Researcher: The target is coiled-coil-helix-coiled-coil-helix domain-containing protein 7 from Ixodes, possibly just one domain, and the binder is a nanobody.

Target: MSPTDAGKSRTRAEKATSQELNNPCLKEQKLSLKCLDDNGYDKEKCTFFFVNYNVCQKFWLSIMKERKGLGIEPALPPPEEREGIKKDRLYKAQKS

Starting nanobody: QVQLQESGGGLVQAGGSLRLTCALSERVSGSYALGWFRQPPGKEREFVASLLLQFGPTHYTDSVKGRFTISRDNAENTLYLQMNSLKTEDTAVYYCAASLEFALIEPEEYAYWGQGTQVTVSS

How does it sit?

Modeller: Mostly against the target's helices. Numbering sequentially along each chain, the binder's CDR2 loop sets S50, L52, P57 and H59 around target F48. In CDR3, F102 lies against target V55, C56, F59 and K86, and E109 forms a salt bridge with target K27. CDR1 hydrogen-bonds to target Q94. These structures and all the outcomes are model predictions, so experiments could show something different.

Researcher: With that as the template, are G30Q, H59F, L104Y and E109R likely to make the binder stickier?

Modeller: No, likely far less sticky. The variant has no reliable pose. The template's L104 and E109 both meet target K27, and arginine at 109 would turn attraction into repulsion, though the other replacements may contribute.

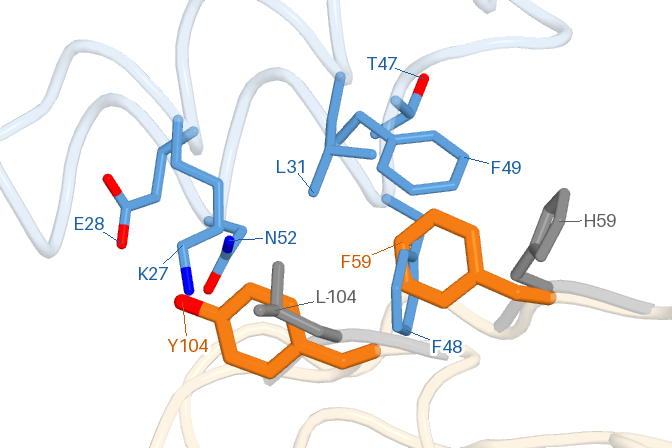
H59F and L104Y overlaid on the earlier pose near target K27, F48 and F49, with old side chains gray, new ones orange and target residues blue. Only one of the repeated predictions is pictured each time, with dashes for its possible hydrogen bonds; a bond that most other predictions lack is treated as absent in the text.

Researcher: Weaker or stronger with R27I, L52R, L100D and F102M?

Modeller: Much weaker in the prediction, with no settled pose. Binder L52 normally covers target F48, V51 and N52, while L100 meets Y91 and Q94. Charges may be costly on these largely nonpolar surfaces.

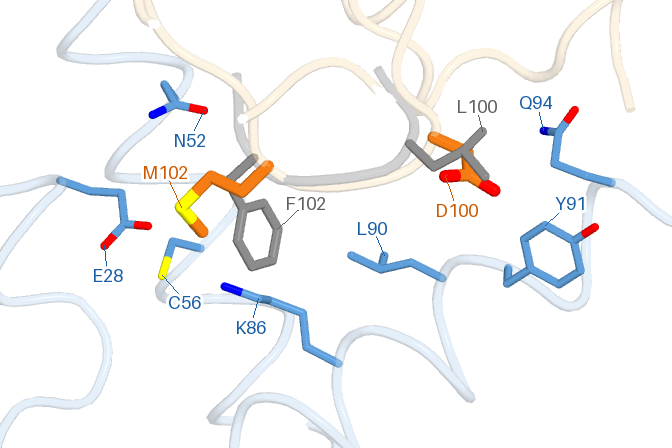
F102M and L100D overlaid on the earlier pose near target C56, K86 and Y91.

Researcher: Would S31D, L51K, P57G and L100M give a firmer hold?

Modeller: No, the predicted hold is far looser, and placement is uncertain. Binder S31 and L51 only graze the target, but P57 rests on its T47, F48 and V51. Glycine would remove that ring and may slacken the loop.

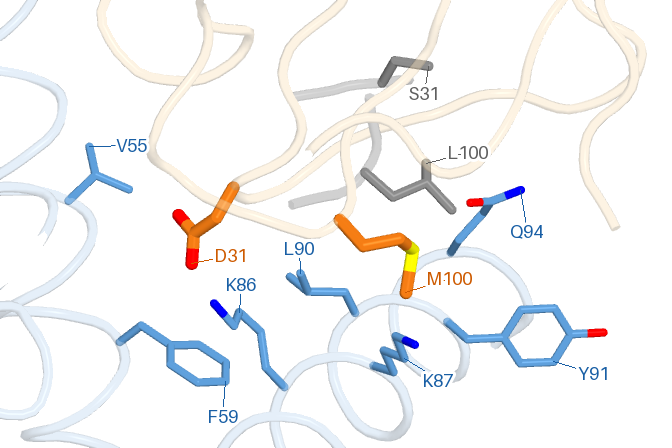
L100M and S31D near target L90, Y91 and Q94.

Researcher: Are Y32Q and L52N likely to add stickiness?

Modeller: No, a large loss is predicted, with no dependable pose. Binder Y32 lies on target V55, and L52 on the neighbouring F48 and V51. Polar amides probably cover that greasy stretch poorly.

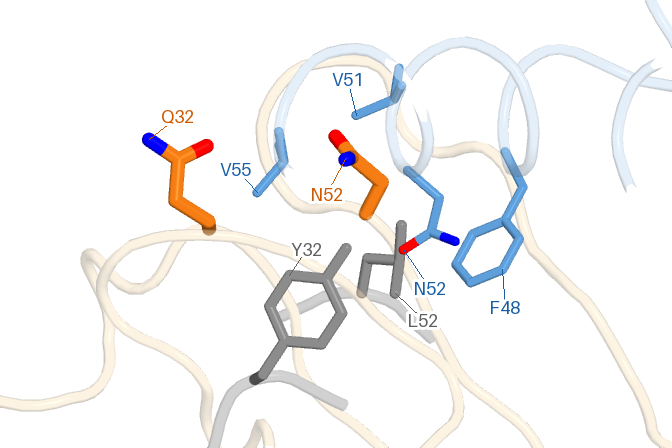
L52N and Y32Q near target F48, V51 and V55.

Researcher: Weaker or stronger with F55I and A103G?

Modeller: Predicted weaker, and the pose is unresolved. Binder F55 only brushes target V51, while the backbone of A103 hydrogen-bonds to target N52. Glycine could still make that bond, but its flexibility might unsettle the loop.

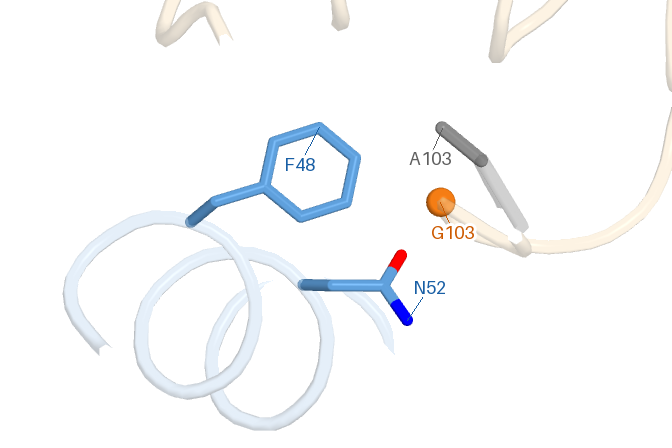
A103G near target F48 and N52.

Researcher: Would the binder hold more firmly with L52Y and E109K?

Modeller: No, far less firmly by prediction, with no trustworthy pose. Tyrosine may crowd the leucine's place beside target F48, and lysine would face the like-charged target K27. Either could be responsible.

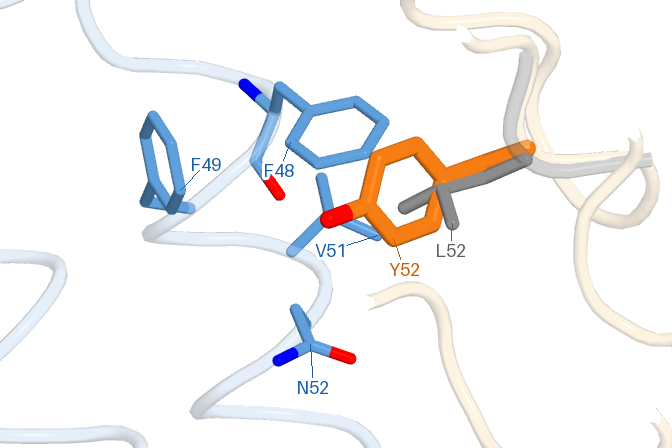
L52Y overlaid on the earlier pose near target F48, V51 and N52.

Researcher: Is it likely stickier with Y32K, P57T, L100E and A103T?

Modeller: No, likely much less sticky, and the model cannot place it. The replaced residues meet target V55, F48, Y91 and N52, respectively. All become more polar, which plausibly erodes the hydrophobic contact.

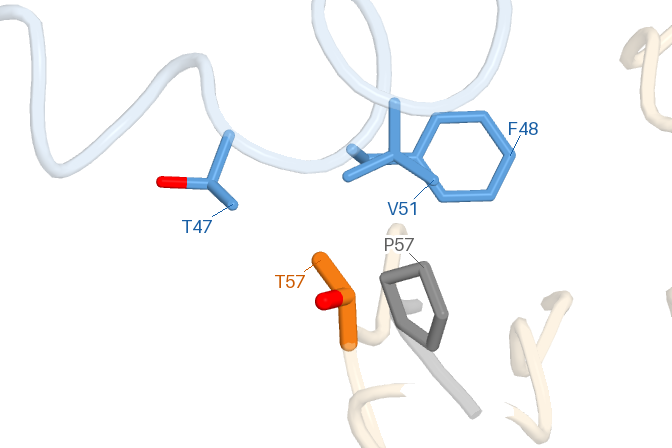
P57T near target T47, F48 and V51.

Researcher: Weaker or stronger with L51G, T58G, L100P and L104I?

Modeller: Far weaker, the model predicts, with no clear pose. Binder L51 and T58 hardly reach target F48, so the glycines may matter more for loop shape. Proline could also bend CDR3 where L100 meets target Y91.

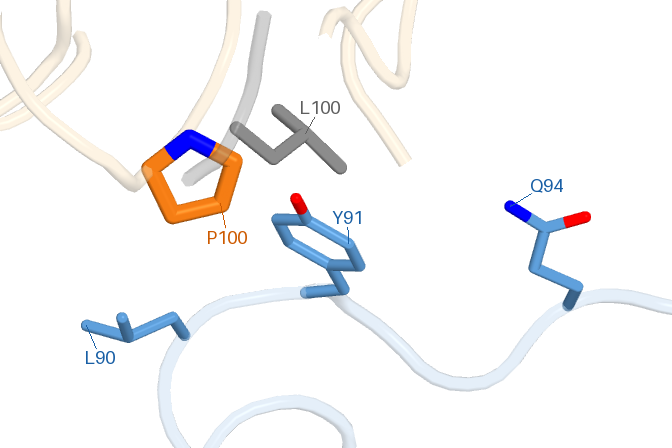
L100P near target L90, Y91 and Q94.

Researcher: Would Y32K, L51S, I105L and Y112V tighten its hold?

Modeller: Yes, it is predicted to hold more firmly, and this variant becomes the template. The pose shifts. Binder residue 32 moves from target V55 to L90, and V112 meets L90 and Y91, where the tyrosine had no steady contact. Binder S51 makes no lasting contact, and L105 keeps target F49. The unchanged L100 gains target F59, K86, R89 and L90. Better burial around L90 may explain the gain, but no single replacement can be credited.

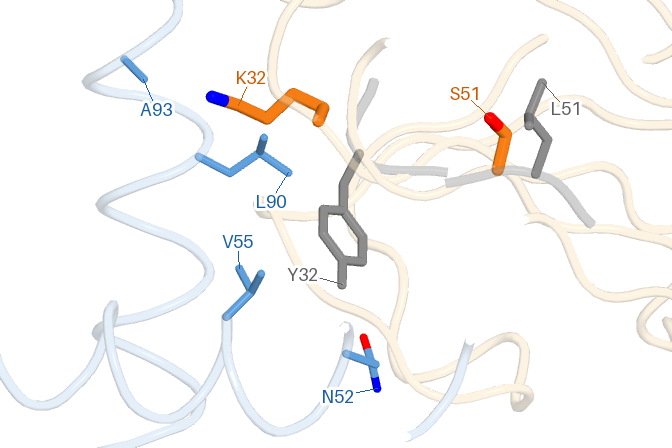
Y32K and L51S with target N52, V55 and L90.

Researcher: Are P57T and L100M likely to make this template stickier?

Modeller: No, likely far less sticky. Threonine keeps target F48 but loses T47 and V51. Methionine leaves the site around target F59 and L90 for Y91. Binder F55 gains target V51, but F102 loses N52 and V112 loses L90. Both ends of the interface seem to loosen.

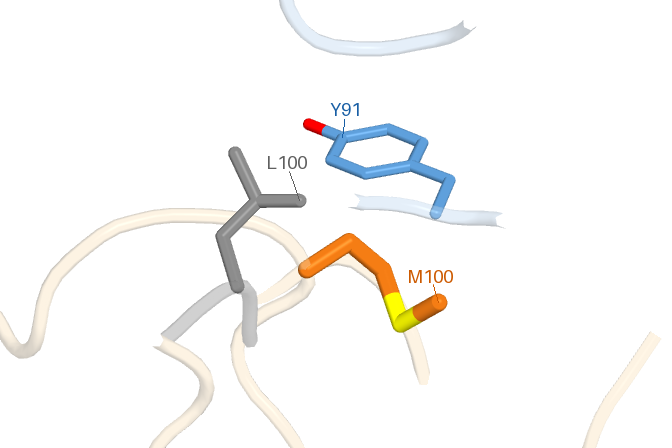
L100M near target Y91, with the old binder overlaid on the new pose.

Researcher: Weaker or stronger with R27T and A103V?

Modeller: Weaker, as modelled. Binder T27 rests against target Q94, which the arginine now only skims. V103 keeps the backbone hydrogen bond to target N52 and adds contact with F48. These contacts don't explain the decline.

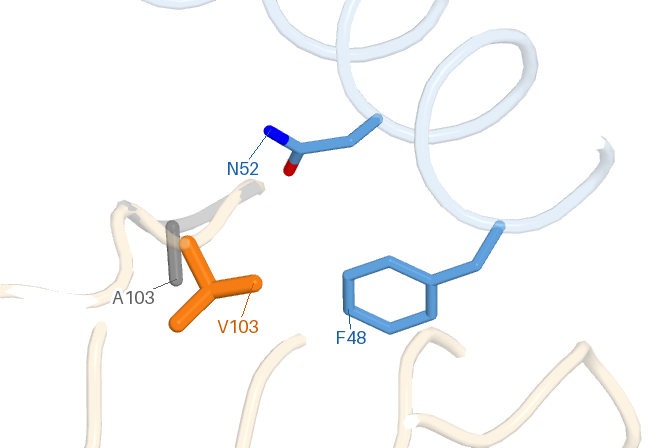
A103V near target F48 and N52.

Researcher: Would it grip more firmly with L53R and L100I?

Modeller: Yes, the predicted grip is firmer, and both replacements enter the template. Binder R53 just reaches target V51 and V55, where leucine had no stable contact. I100 keeps target F59, K86, R89 and L90. Isoleucine may fit better against the ring and the carbon stems of those side chains, but the contacts change too little to show why the variant gains.

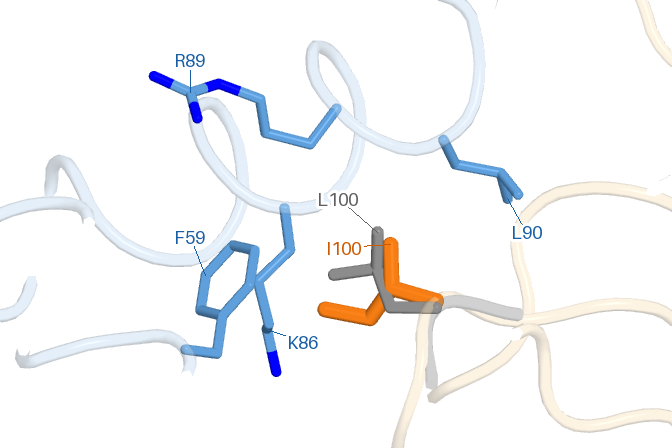
L100I among target F59, K86, R89 and L90.

Researcher: Are S99Y and F102L likely to make it stickier?

Modeller: No, likely much less sticky, without a credible pose. The template's F102 spans target E28, N52, V55, C56, F59 and K86, a space leucine may underfill. Tyrosine also adds bulk where binder S99 grazes target L90.

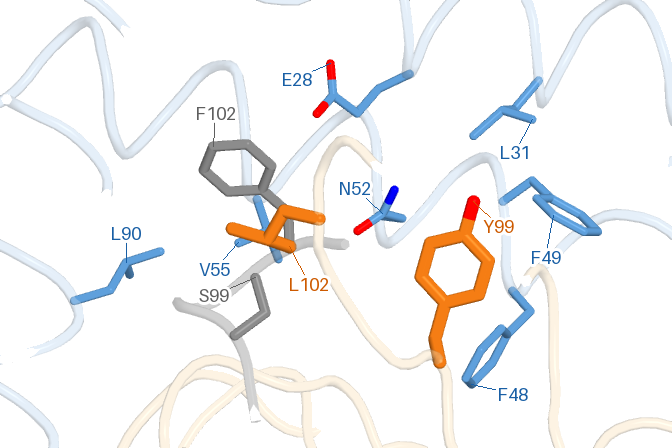
F102L and S99Y near target N52, V55 and L90.

Researcher: Weaker or stronger with P57R and E101D?

Modeller: Predicted far weaker. Binder R57 keeps proline's neighbours. Residue 101 leaves target V55 and forms a salt bridge with K86, but sits near the acidic E28 and E83. Binder F55 and A103 gain contacts with target V51 and F48, while I100 loses F59 and V112 loses L90. Repulsion and lost packing may outweigh the additions.

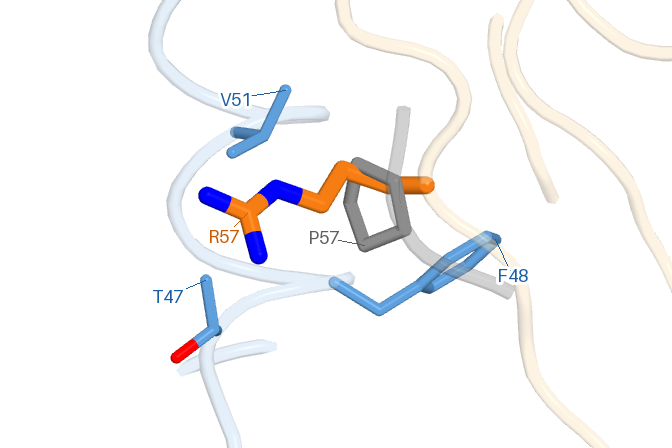
P57R beside target T47, F48 and V51.

Researcher: Would K32Y and F102Y make the hold firmer?

Modeller: No, less firm in the prediction. Binder Y32 keeps target L90 but loses Q94. Y102 gains a hydrogen bond to target W60 while losing N52 and K86. Its hydroxyl may displace the ring, although the replacement at 32 could matter too.

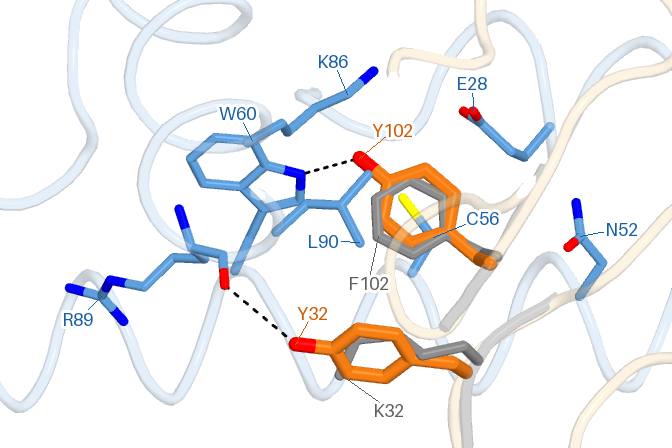
F102Y and K32Y near target C56, W60 and L90.

Researcher: Is the binder likely stickier with K32V, S50L, L52F and A103L?

Modeller: No, a steep drop is predicted, and no pose stands out. Binder S50, L52 and A103 sit against target F48 or N52, so enlarging them together may overcrowd that patch. Valine also shortens the binder's reach toward target L90 and Q94.

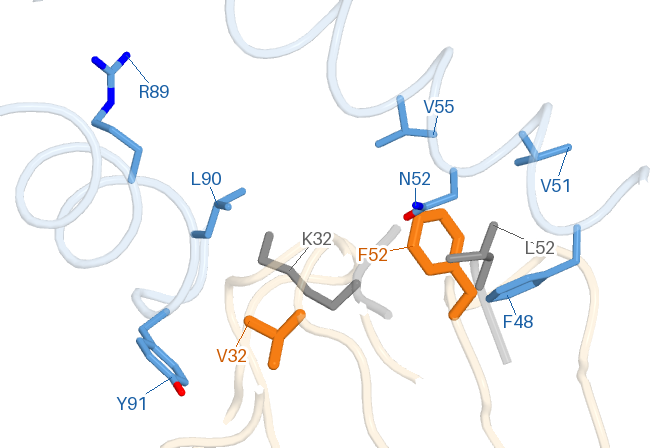
L52F and K32V near target F48, V51 and L90.

Researcher: Weaker or stronger with S50T, R53Q, E101D and L105A?

Modeller: Weaker, by prediction. Binder T50 and Q53 keep their predecessors' contacts, and D101 stays on target V55 this time. Alanine at 105 loses leucine's contact with target L31 and F49, making that lost hydrophobic cover the likeliest cause.

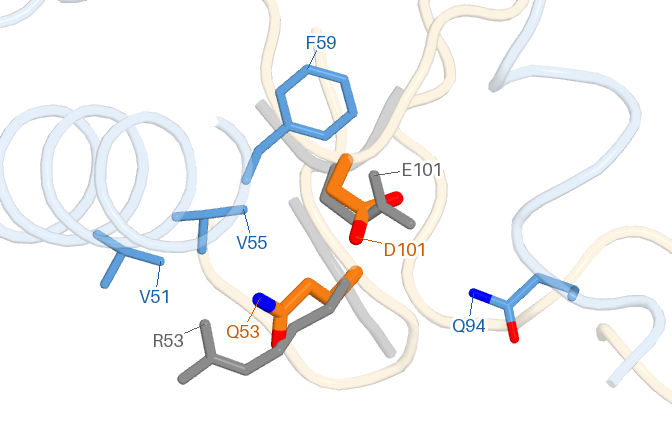
E101D and R53Q near target V51 and V55.

Researcher: Would it hold more firmly with S29L, L52W, F102L and E109R?

Modeller: No, the modelled hold is much looser and the pose indeterminate. Tryptophan may crowd target F48, while leucine removes the binder's ring at 102. Arginine would escape the like charge of target E83 but forfeit the salt bridge with K27.

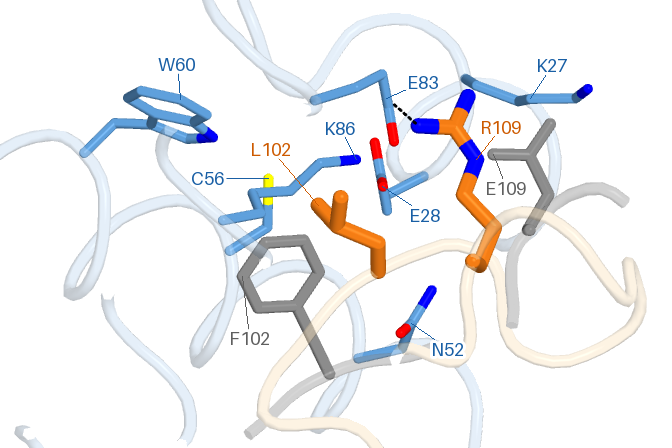
F102L and E109R near target K27, C56 and E83.

Researcher: Are K32R, S99R, I100E and L104I likely to increase stickiness?

Modeller: No, they likely reduce it greatly, leaving no convincing pose. Despite target K86 and R89 nearby, glutamate may be a poor substitute for binder I100 against F59 and L90. Isoleucine could also disturb the fit of binder L104 against target K27, E28 and L31.

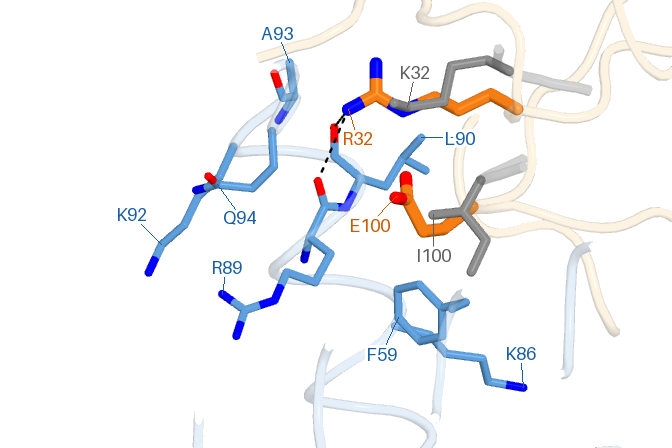
I100E and K32R near target F59, R89 and L90.

Researcher: Which design comes out best overall?

Modeller: The template carrying Y32K, L51S, L53R, L100I, L105L's parent replacement I105L, and Y112V. It is predicted to bind far better than the start, with moderate confidence in the interface.

Final nanobody: QVQLQESGGGLVQAGGSLRLTCALSERVSGSKALGWFRQPPGKEREFVASSLRQFGPTHYTDSVKGRFTISRDNAENTLYLQMNSLKTEDTAVYYCAASIEFALLEPEEYAVWGQGTQVTVSS

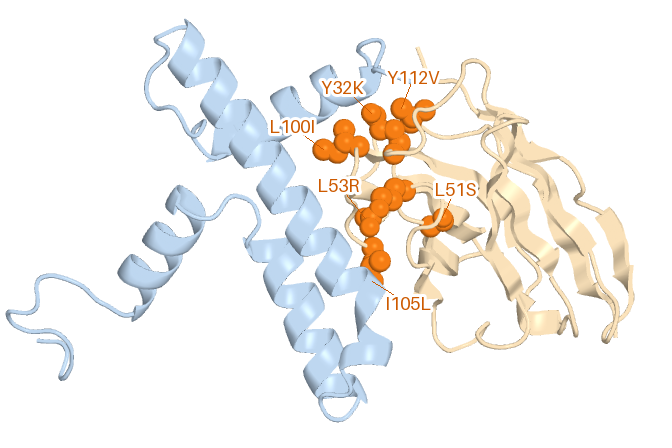
The final complex, with the target pale blue, the binder pale orange and side chains that differ from the start as orange spheres.

Researcher: What does this target want from a binder?

Modeller: The predictions favor close-fitting nonpolar side chains along its helices. Around target F48, F49 and V51, they favor the binder's small S50, medium-sized L52, rigid P57 and H59. In CDR3, they favor phenylalanine at 102 against target V55, C56 and F59, alanine at 103 with its backbone bonded to N52, and leucines at 104 and 105 over L31. Around target L90, they favor isoleucine at 100, valine at 112 and lysine at 32. Glutamate at 109 complements target K27.

They disfavor charged or bulkier residues at binder position 52, acids at 100, positive charge at 109, and losing the proline at 57 or the phenylalanine at 102. An extra hydrogen bond or salt bridge brings no predicted gain in variants that also lose packing. Because the replacements always come in groups, each preference remains an inference.